An antibody Fv against a bacterial nucleotidyl transferase domain

We started from an antibody Fv seated on the helices and neighbouring strands of a bacterial polymerase nucleotidyl transferase domain-containing protein. Every structure here was modelled, so each effect on binding should be taken as a prediction, not a measurement.

Target: MLNPLAVIERHIAEIRALGARRIGVFGSFARSEAHDESDVDVYVEFEDEKRTYDNFFALHELLEKLLGRSVDLVTDKALTETKARLILPTVRYAAVHP

Starting design: VH: QVQLVQSGAEVKKPGASVKVSCKASGYVLRSLLFTWVRQAPGQGLEWMGWISYSSGNTNYAQRLQGRVTMTTDTSTSTAYMELRSLRSDDTAVYYCARSLKFKYLEDQPFLDPWGQGTLVTVSS VL: DIQMTQSPSSLSASVGDRVTITCRASQSLDSEPNWYQQKPGKAPKLLISAAGLSISGVPSRFSGSGSGTDFTLTISSLQPDDFATYYCQQAHNGVFTFGQGTKLEIK

Predicted starting complex, target first:
């Protein structure tokens, strides 16, 4: 069974280099309801100066390569208040290592 | 950097079909939607539909249902749009563009990059 | 489907002017629409993203604002390079719709 959070934690240095201040998993993988074909729902907060088109797509590409499946990459600035109230309490954040 | 390169211009007669290709260079996200937009001379942009690169699922504009088919070839990173039963008012530049599938951000998909466009002229 | 109505359909302005183009949605949108610039003979180019991402190569004089049904694109100081047609776009429930376009002519 894919464990996206473990994969993200294993590659956290690469992910932070793209400007991710904080990153986590939500949706079916966070609830342990995922199937083999499930998309991975990933929430990211970029450092303000790093919230760029290039970093977003570079991170999206990296995550798809690492996880081997489709990723739904969501930033804090892209969420409406309503969606933020529903999603943010469910996010399981990657450990900020050692 | 992803680039989308489309097939060349075509001249067709009414009743014929046209199939336009759109090849992506570089990495193609699994969540990518190849989105097709056309623009008749002097007119605005009209969304035609999209196809999911990874799943092959499609969503077509209601006005084009029954006349349009979109497909992908994942081995060549290429999408195709076929429009059948052509009429003179199908004369347009046909664009492909990248958008992304977002489960939680359904209202936000943007189109970037765009292909260079393919002129399809339908005349008798 | 959500209709997007742009106004004006065309306008003329001088270099240095502040220009606003409006886009009204037939239903309330969750987020701002995307904005595109199209020059004659060229594909549209993304100017403003609803996702709040900085887009390399887009001058800072371009900004988007608004909420609900009413949205604006602002060019704070018009430059000769800004002659183009501008489109807003939304994608509710996977159905993309564009405004009809606003043609901006430089006096």
């Amino acid at each position: 069974m894919l464990n996206p959070l473990a994969v993200i934690e294993r590659h956290i240095a690469e992910i932070r280099a793209l400007g991710a201040r904080r990153i986590g998993v939500f949706g079916s993988f966070a609830r342990s309801e995922a199937h083999d074909e499930s998309d991975v729902d990933v929430y990211v907060e970029f450092e303000d100066e790093k919230r760029t088109y290039d970093n977003f797509f570079a991170l999206h590409e990296l995550l798809e390569k690492l996880l081997g499946r489709s990723v739904d990459l969501v930033t804090d600035k892209a969420l409406t208040e309503t969606k933020a109230r529903l999603i943010l309490p469910t996010v399981r954040y990657a450990a900020v290592h050692p | 950097q992803v680039q989308l390169v489309q097939s060349g211009a075509e001249v067709k007669k009414p009743g014929a079909s046209v199939k336009v290709s759109c090849k992506a260079s570089g990495y193609v996200l699994r969540s990518l939607l190849f989105t097709w937009v056309r623009q008749a001379p002097g007119q605005g942009l009209e969304w035609m539909g999209w196809i999911s690169y990874s799943s092959g699922n499609t969503n077509y504009a209601q006005r084009l249902q029954g006349r349009v088919t979109m497909t992908t070839d994942t081995s060549t990173s290429t999408a195709y749009m076929e429009l059948r039963s052509l009429r003179s008012d199908d004369t347009a530049v046909y664009y492909c563009a990248r958008s992304l599938k977002f489960k939680y951000l359904e209202d936000q998909p943007f189109l970037d990059p765009w292909g260079q466009g393919t002129l399809v002229t339908v005349s008798s | 489907d959500i209709q997007m109505t742009q106004s004006p359909s065309s306008l003329s302005a001088s270099v240095g002017d502040r220009v606003t183009i409006t886009c009204r949605a037939s239903q309330s949108l969750d987020s701002e629409p995307n904005w595109y610039q199209q020059k004659p003979g060229k594909a549209p180019k993304l100017l403003i993203s609803a996702a709040g991402l900085s887009i390399s190569g887009v001058p800072s004089r371009f900004s988007g604002s608004g909420s609900g049904t009413d949205f604006t694109l602002t060019i704070s100081s018009l430059q000769p390079d800004d002659f183009a047609t501008y489109y807003c776009q939304q994608a509710h429930n996977g159905v993309f719709t564009f405004g009809q376009g606003t043609k901006l002519e430089i006096k």

Numbering runs sequentially along each chain; antibody residues are marked VH or VL. CDR-H1, from VH Y27 to S31, lay along the target helix bearing F57, H60, E61 and E64. CDR-H3 covered target Y53, F56 and F57 and reached the strands, where VH K103 paired with target D41 and VH Y104 rested against target F26 and I87. CDR-L2 met target R51 to F56, and VL D30 formed a salt bridge with target K83.

1. The first round made VH L32A, and predicted binding was enhanced. Neither side chain at this CDR-H1 position kept a steady contact with the target. Elsewhere, VH L100 settled against target H60, while VH K103 lost its backbone hydrogen bond to target D72. The smaller residue may have let the loops reseat, but the contacts gave no clear explanation. The substitution was carried forward.

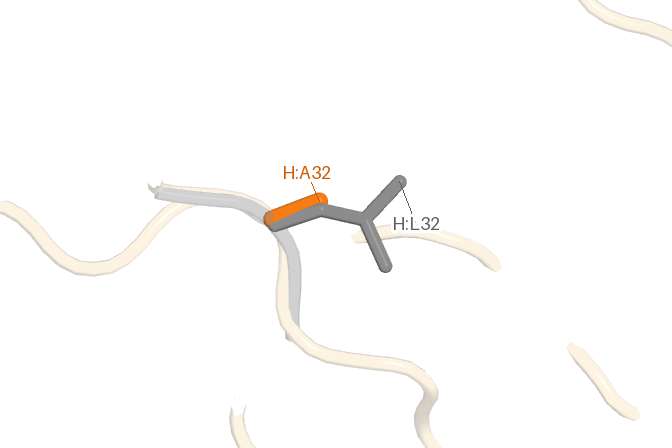
VH L32A, with no target residue near enough to draw; in the close-ups, old side chains are gray, new ones orange and target residues blue. In every panel, a dashed line is a polar contact in that particular model; the text follows the consensus of the predictions, so the two can differ.

2. With VH S31T + R98G present, the modelled hold loosened sharply. VH S31 had hydrogen-bonded to target H60 and E64, and VH R98, in CDR-H3, had bonded to target Y53 and lain against F57. Neither replacement kept a steady contact, and VH Y27 and L29 also lost part of their grip on the helix. A branched threonine may have crowded that spot, or glycine may have slackened CDR-H3. We could not separate the two, and kept neither.

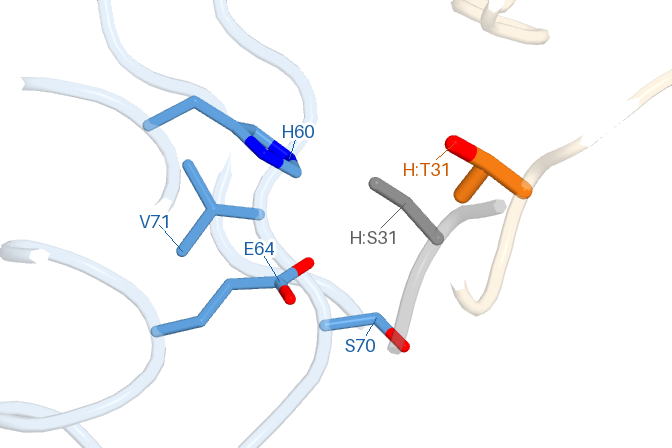
VH S31T, shown with target H60, E64, S70 and V71.

3. VL D30E likely made the binder neither tighter nor looser than the best design so far. This CDR-L1 aspartate now only grazed target T80, and the longer glutamate rested against it. The charge was unchanged, and the extra reach apparently added little, so aspartate stayed.

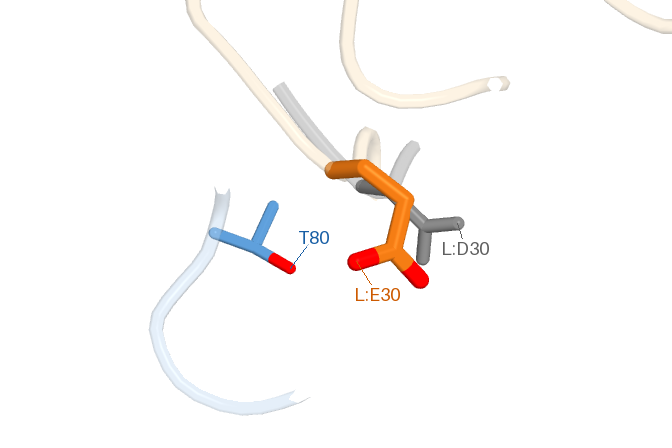
VL D30E, shown with target T80.

4. Next came VH S54Y + P113R, which was predicted to bind more weakly than the best design so far. VH position 54, in CDR-H2, had no steady contact before or after. In CDR-H3, arginine packed against and hydrogen-bonded to target Y53, which the proline had only brushed, while VH L100 left target H60. Perhaps losing proline's rigidity cost more than the new bond earned, although the tyrosine could equally have been responsible. Both were dropped.

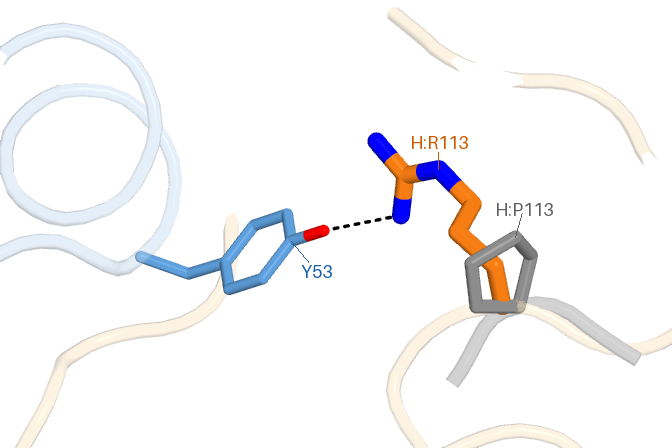
VH P113R, shown with target Y53.

5. All told, VH L29M + VL D30E bound the target more weakly in the model. VH L29 had nestled among target F57, H60, E61 and E64; methionine kept only F57 and H60, and VH L100 slipped off H60. VL E30 hardly reached target T80. Since that substitution had been neutral alone, the likelier cause was the flexible, unbranched methionine. Neither was retained.

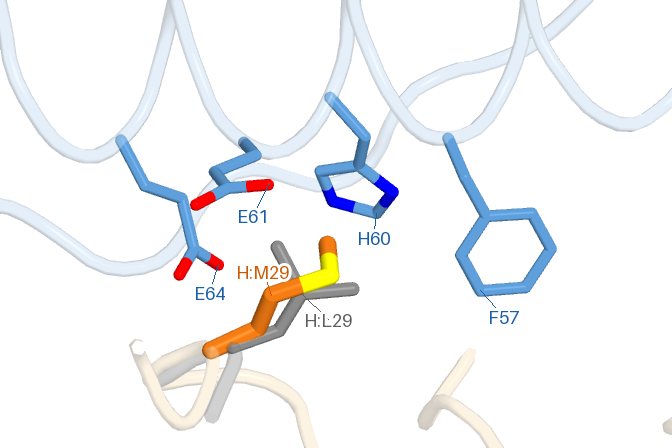
VH L29M, shown with target F57, H60, E61 and E64.

6. For VH L29F, the computed standing was below the best design so far. The ring met target F57, H60 and E61 but not E64. VH S31 lost its hydrogen bond to target H60 and its backbone bond to E64, and new contacts from VH K103 and VL I55 did not compensate. A broad aromatic side chain probably sat too awkwardly against this helix, so leucine stayed.

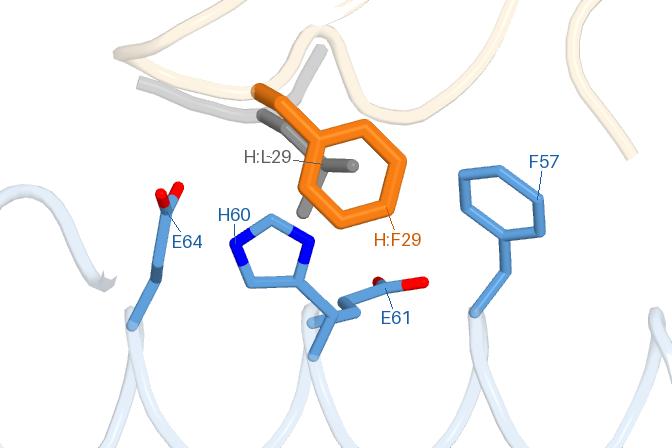
VH L29F, shown with target F57, H60, E61 and E64.

7. We then tried VL A51L + L53I, both in CDR-L2, and predicted binding increased. VL A51 had only skimmed target T75, K77 and A78, whereas leucine reached the ring of target F56. VL I53 kept target Y53 and F56 but gave up T52. In CDR-H3, VH K103 and Y104 gained backbone hydrogen bonds to target D72, and VH L105 met target V74. Burying more of F56 under a nonpolar side chain plausibly helped, though neither substitution was tested alone. Both were carried forward.

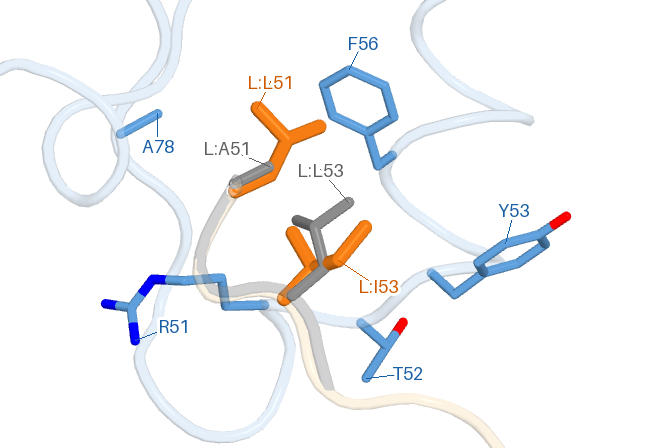
VL A51L + L53I, shown with target R51, T52, Y53, F56 and A78.

8. Given VH S31H + Y104L, the hold was expected to loosen greatly. VH S31 by now touched the target only lightly; histidine bonded to target D39 and leaned on S70. At VH position 104, leucine kept the backbone bonds and the packing on target F26 and D41, but lost V74, I87 and the hydrogen bond to D41. Tyrosine offers both a broad ring and a hydroxyl, which seemed to suit this mixed surface. The histidine may also have done harm, and both were discarded.

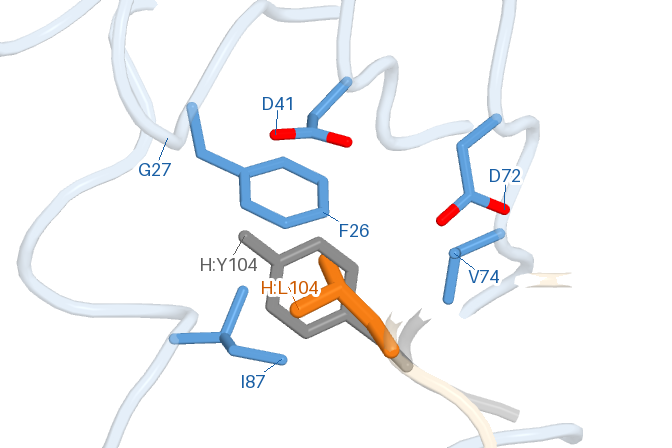
VH Y104L, shown with target F26, G27, D41, D72, V74 and I87.

9. VH R30N + F102A likely made a far looser binder than the best design so far. Asparagine preserved the backbone bond to target E64 and the packing on E64 and S70, but lost R69. Alanine gave up the contact VH F102 had made with target F56, and VL I55 came away from target Y53. Both substitutions shortened a side chain, so lost nonpolar cover was a reasonable explanation, without telling us which mattered more. Neither was kept.

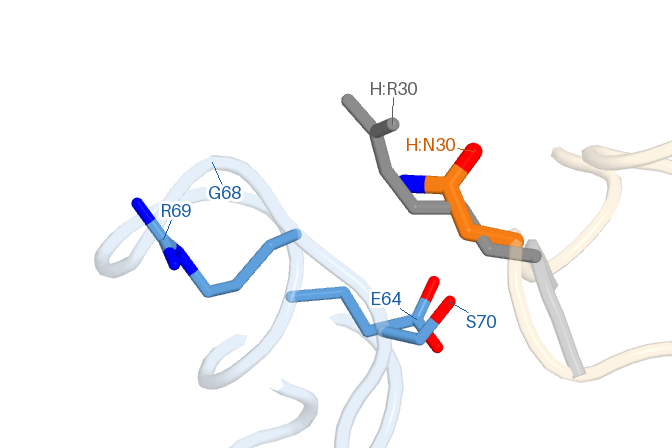
VH R30N, shown with target E64, G68, R69 and S70.

10. Set against the best design so far, VH R30L + VL I53L was predicted to bind about the same. VH L30 reproduced the arginine's contacts with target E64, R69 and S70, suggesting that backbone and hydrocarbon mattered there more than charge. Restoring VL L53 recovered target T52, while VH Y104 lost its backbone bond to target D72. Unless opposing effects cancelled, this also pointed to VL A51L as the useful part of round 7. We kept the earlier design.

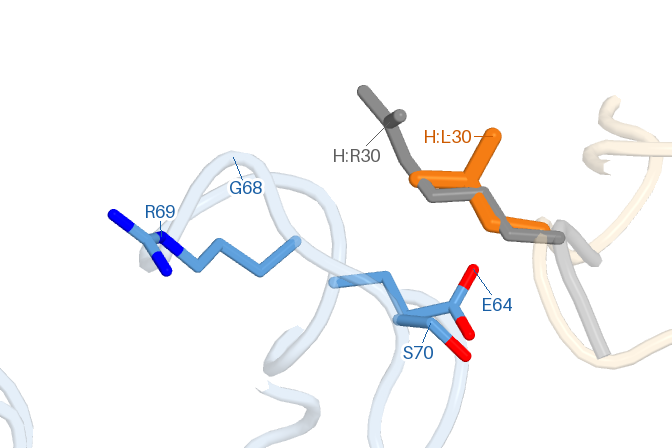
VH R30L, shown with target E64, G68, R69 and S70.

11. Overall, VH Y104K + F110V was computed to bind far more weakly, and could not be placed reliably on the target. There were therefore no trustworthy new contacts to read. VH Y104 had spanned target F26, D41, V74 and I87, and VH F110 had covered target Y53 and F57. Removing both rings presumably undermined CDR-H3 on the strands and helix at once. The pair was rejected.

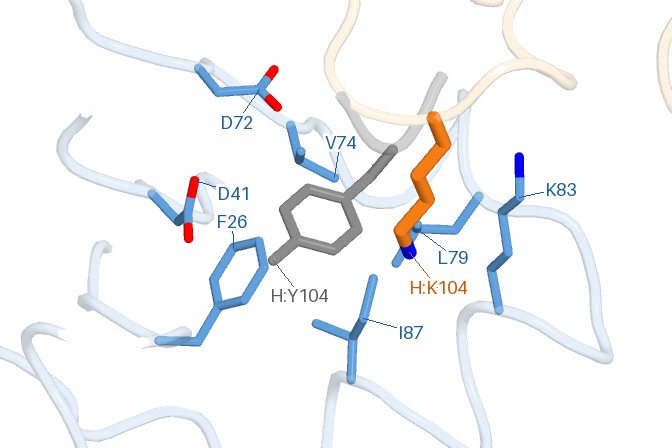
VH Y104K, laid onto the earlier design's pose, with target F26, D41, D72, V74, L79, K83 and I87.

12. The modelled standing of VH V28I + P109A was above the best design so far. In CDR-H1, isoleucine just brushed target E64, where valine had made no steady contact. VH position 109, in CDR-H3, had none with either residue. Meanwhile, VH K103 packed against target D72, and VL I53 reached target T52. A subtle change in loop shape could have been responsible, but the contacts singled out neither substitution. Both were carried forward.

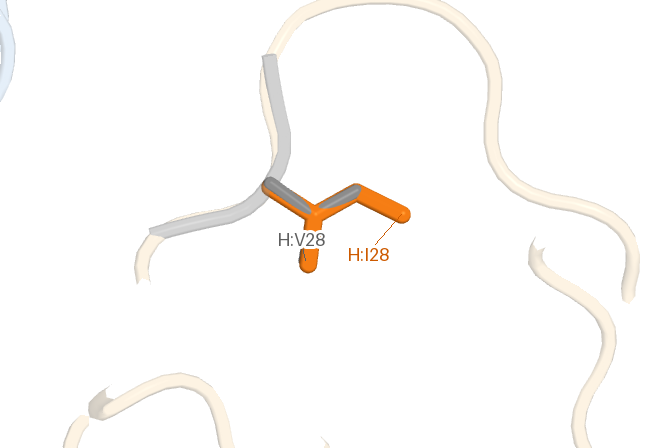
VH V28I, with no target residue near enough to draw.

13. The next round made VH R98L + L100W, and predicted binding diminished. Leucine lost the arginine's hydrogen bond to target Y53 and its packing on F57. Tryptophan lay against target F57, as VH L100 had, so its extra bulk bought no new partner. It may have crowded CDR-H3, though the pairing left the cause uncertain. Neither was kept.

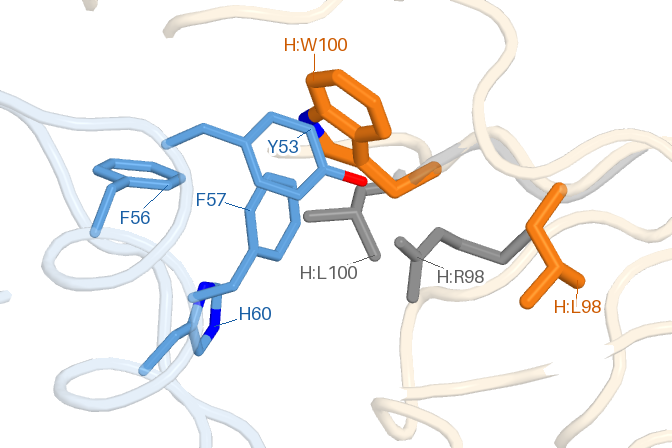
VH R98L + L100W, shown with target Y53, F56, F57 and H60.

14. With VH F102L, the modelled hold stayed about the same. Phenylalanine had packed against target F56; leucine made only glancing contact with F56, H60 and the stretch from V71 to L73. The ring thus seemed dispensable, and round 9 left open whether something as small as alanine would do. Phenylalanine stayed.

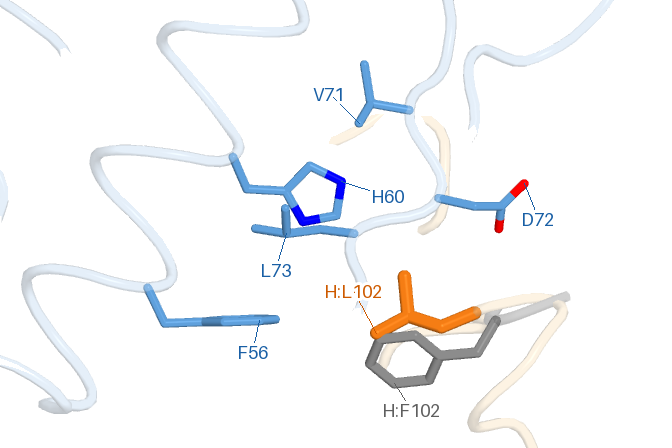
VH F102L, shown with target F56, H60, V71, D72 and L73.

15. VH R98F likely left the binder no tighter and no looser. The arginine's hydrogen bond to target Y53 and packing on F57 disappeared, with no steady contact in their place. Losing those contacts was therefore unlikely to explain rounds 2 and 13 by itself. Either the accompanying substitutions were responsible, or this position needed a large side chain to support the loop. Arginine stayed.

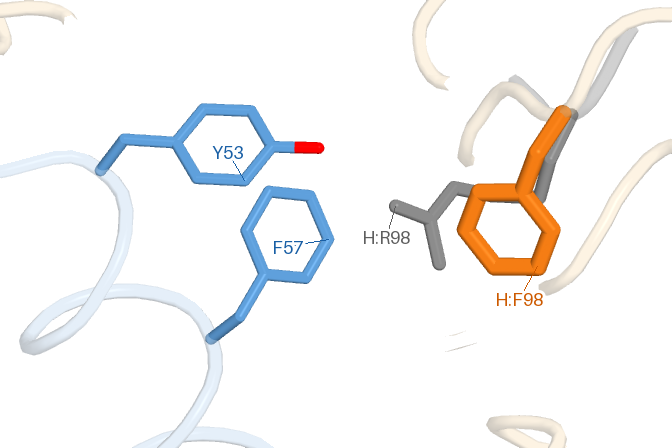
VH R98F, shown with target Y53 and F57.

16. As for VH L29I, it was predicted to bind no differently from the best design so far. Isoleucine kept target F57 and H60 and let go of E61. Methionine had kept the same partners yet fared worse, albeit in an earlier design, so compact, branched shape probably mattered more than reaching E61. Leucine was retained.

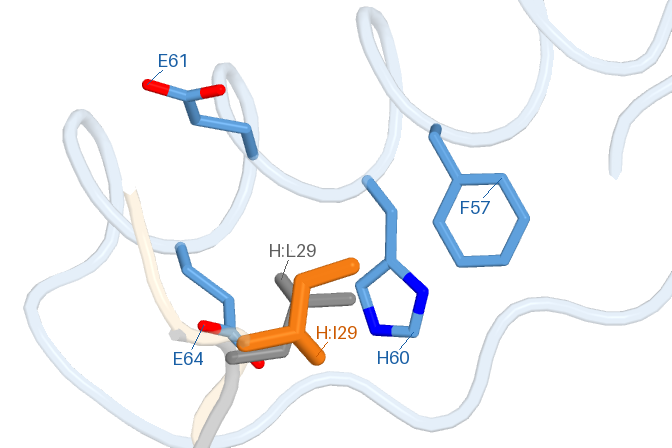
VH L29I, shown with target F57, H60, E61 and E64.

The best design overall came from round 12 and carried VH V28I + L32A + P109A with VL A51L + L53I. It was predicted to bind far better than the start, with a confidently modelled interface.

Final design: VH: QVQLVQSGAEVKKPGASVKVSCKASGYILRSALFTWVRQAPGQGLEWMGWISYSSGNTNYAQRLQGRVTMTTDTSTSTAYMELRSLRSDDTAVYYCARSLKFKYLEDQAFLDPWGQGTLVTVSS VL: DIQMTQSPSSLSASVGDRVTITCRASQSLDSEPNWYQQKPGKAPKLLISALGISISGVPSRFSGSGSGTDFTLTISSLQPDDFATYYCQQAHNGVFTFGQGTKLEIK

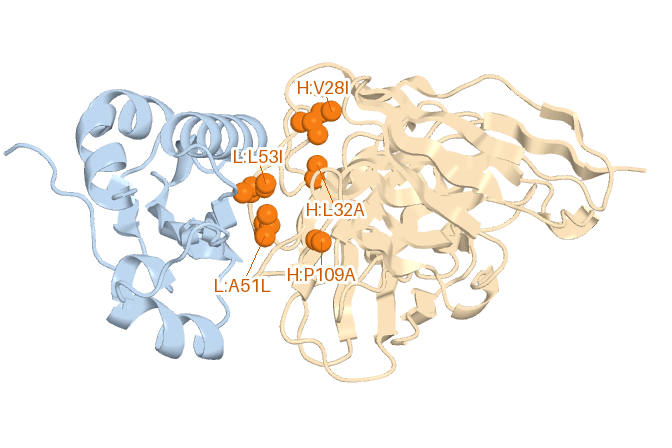
The whole final complex, with the target pale blue, the binder pale orange and side chains that differ from the start as orange spheres.

So what did this target want? The predictions favored nonpolar cover over its aromatic patch of Y53, F56 and F57, supplied by VH L100 and F110, phenylalanine or leucine at VH 102, leucine at VL 51, and leucine or isoleucine at VL 53. Along the target helix, they favored a branched aliphatic residue at VH 29, serine at VH 31, and arginine or leucine at VH 30, whose backbone bonded to E64. On the strands, the best models kept VH Y104, with its ring among target F26, V74 and I87 and a hydrogen bond to D41, beside the salt bridge from VH K103, which was never varied.

Just off the interface, the predictions favored alanine at VH 32 and the pairing of VH I28 with A109, and VH 98 accepted either arginine or phenylalanine. They argued against methionine or phenylalanine at VH 29. Less firmly, because these were only tried in pairs, they argued against enlarging VH 31 or 100, shrinking VH 30, 98 or 102 too far, and giving up the rings at VH 104 and 110.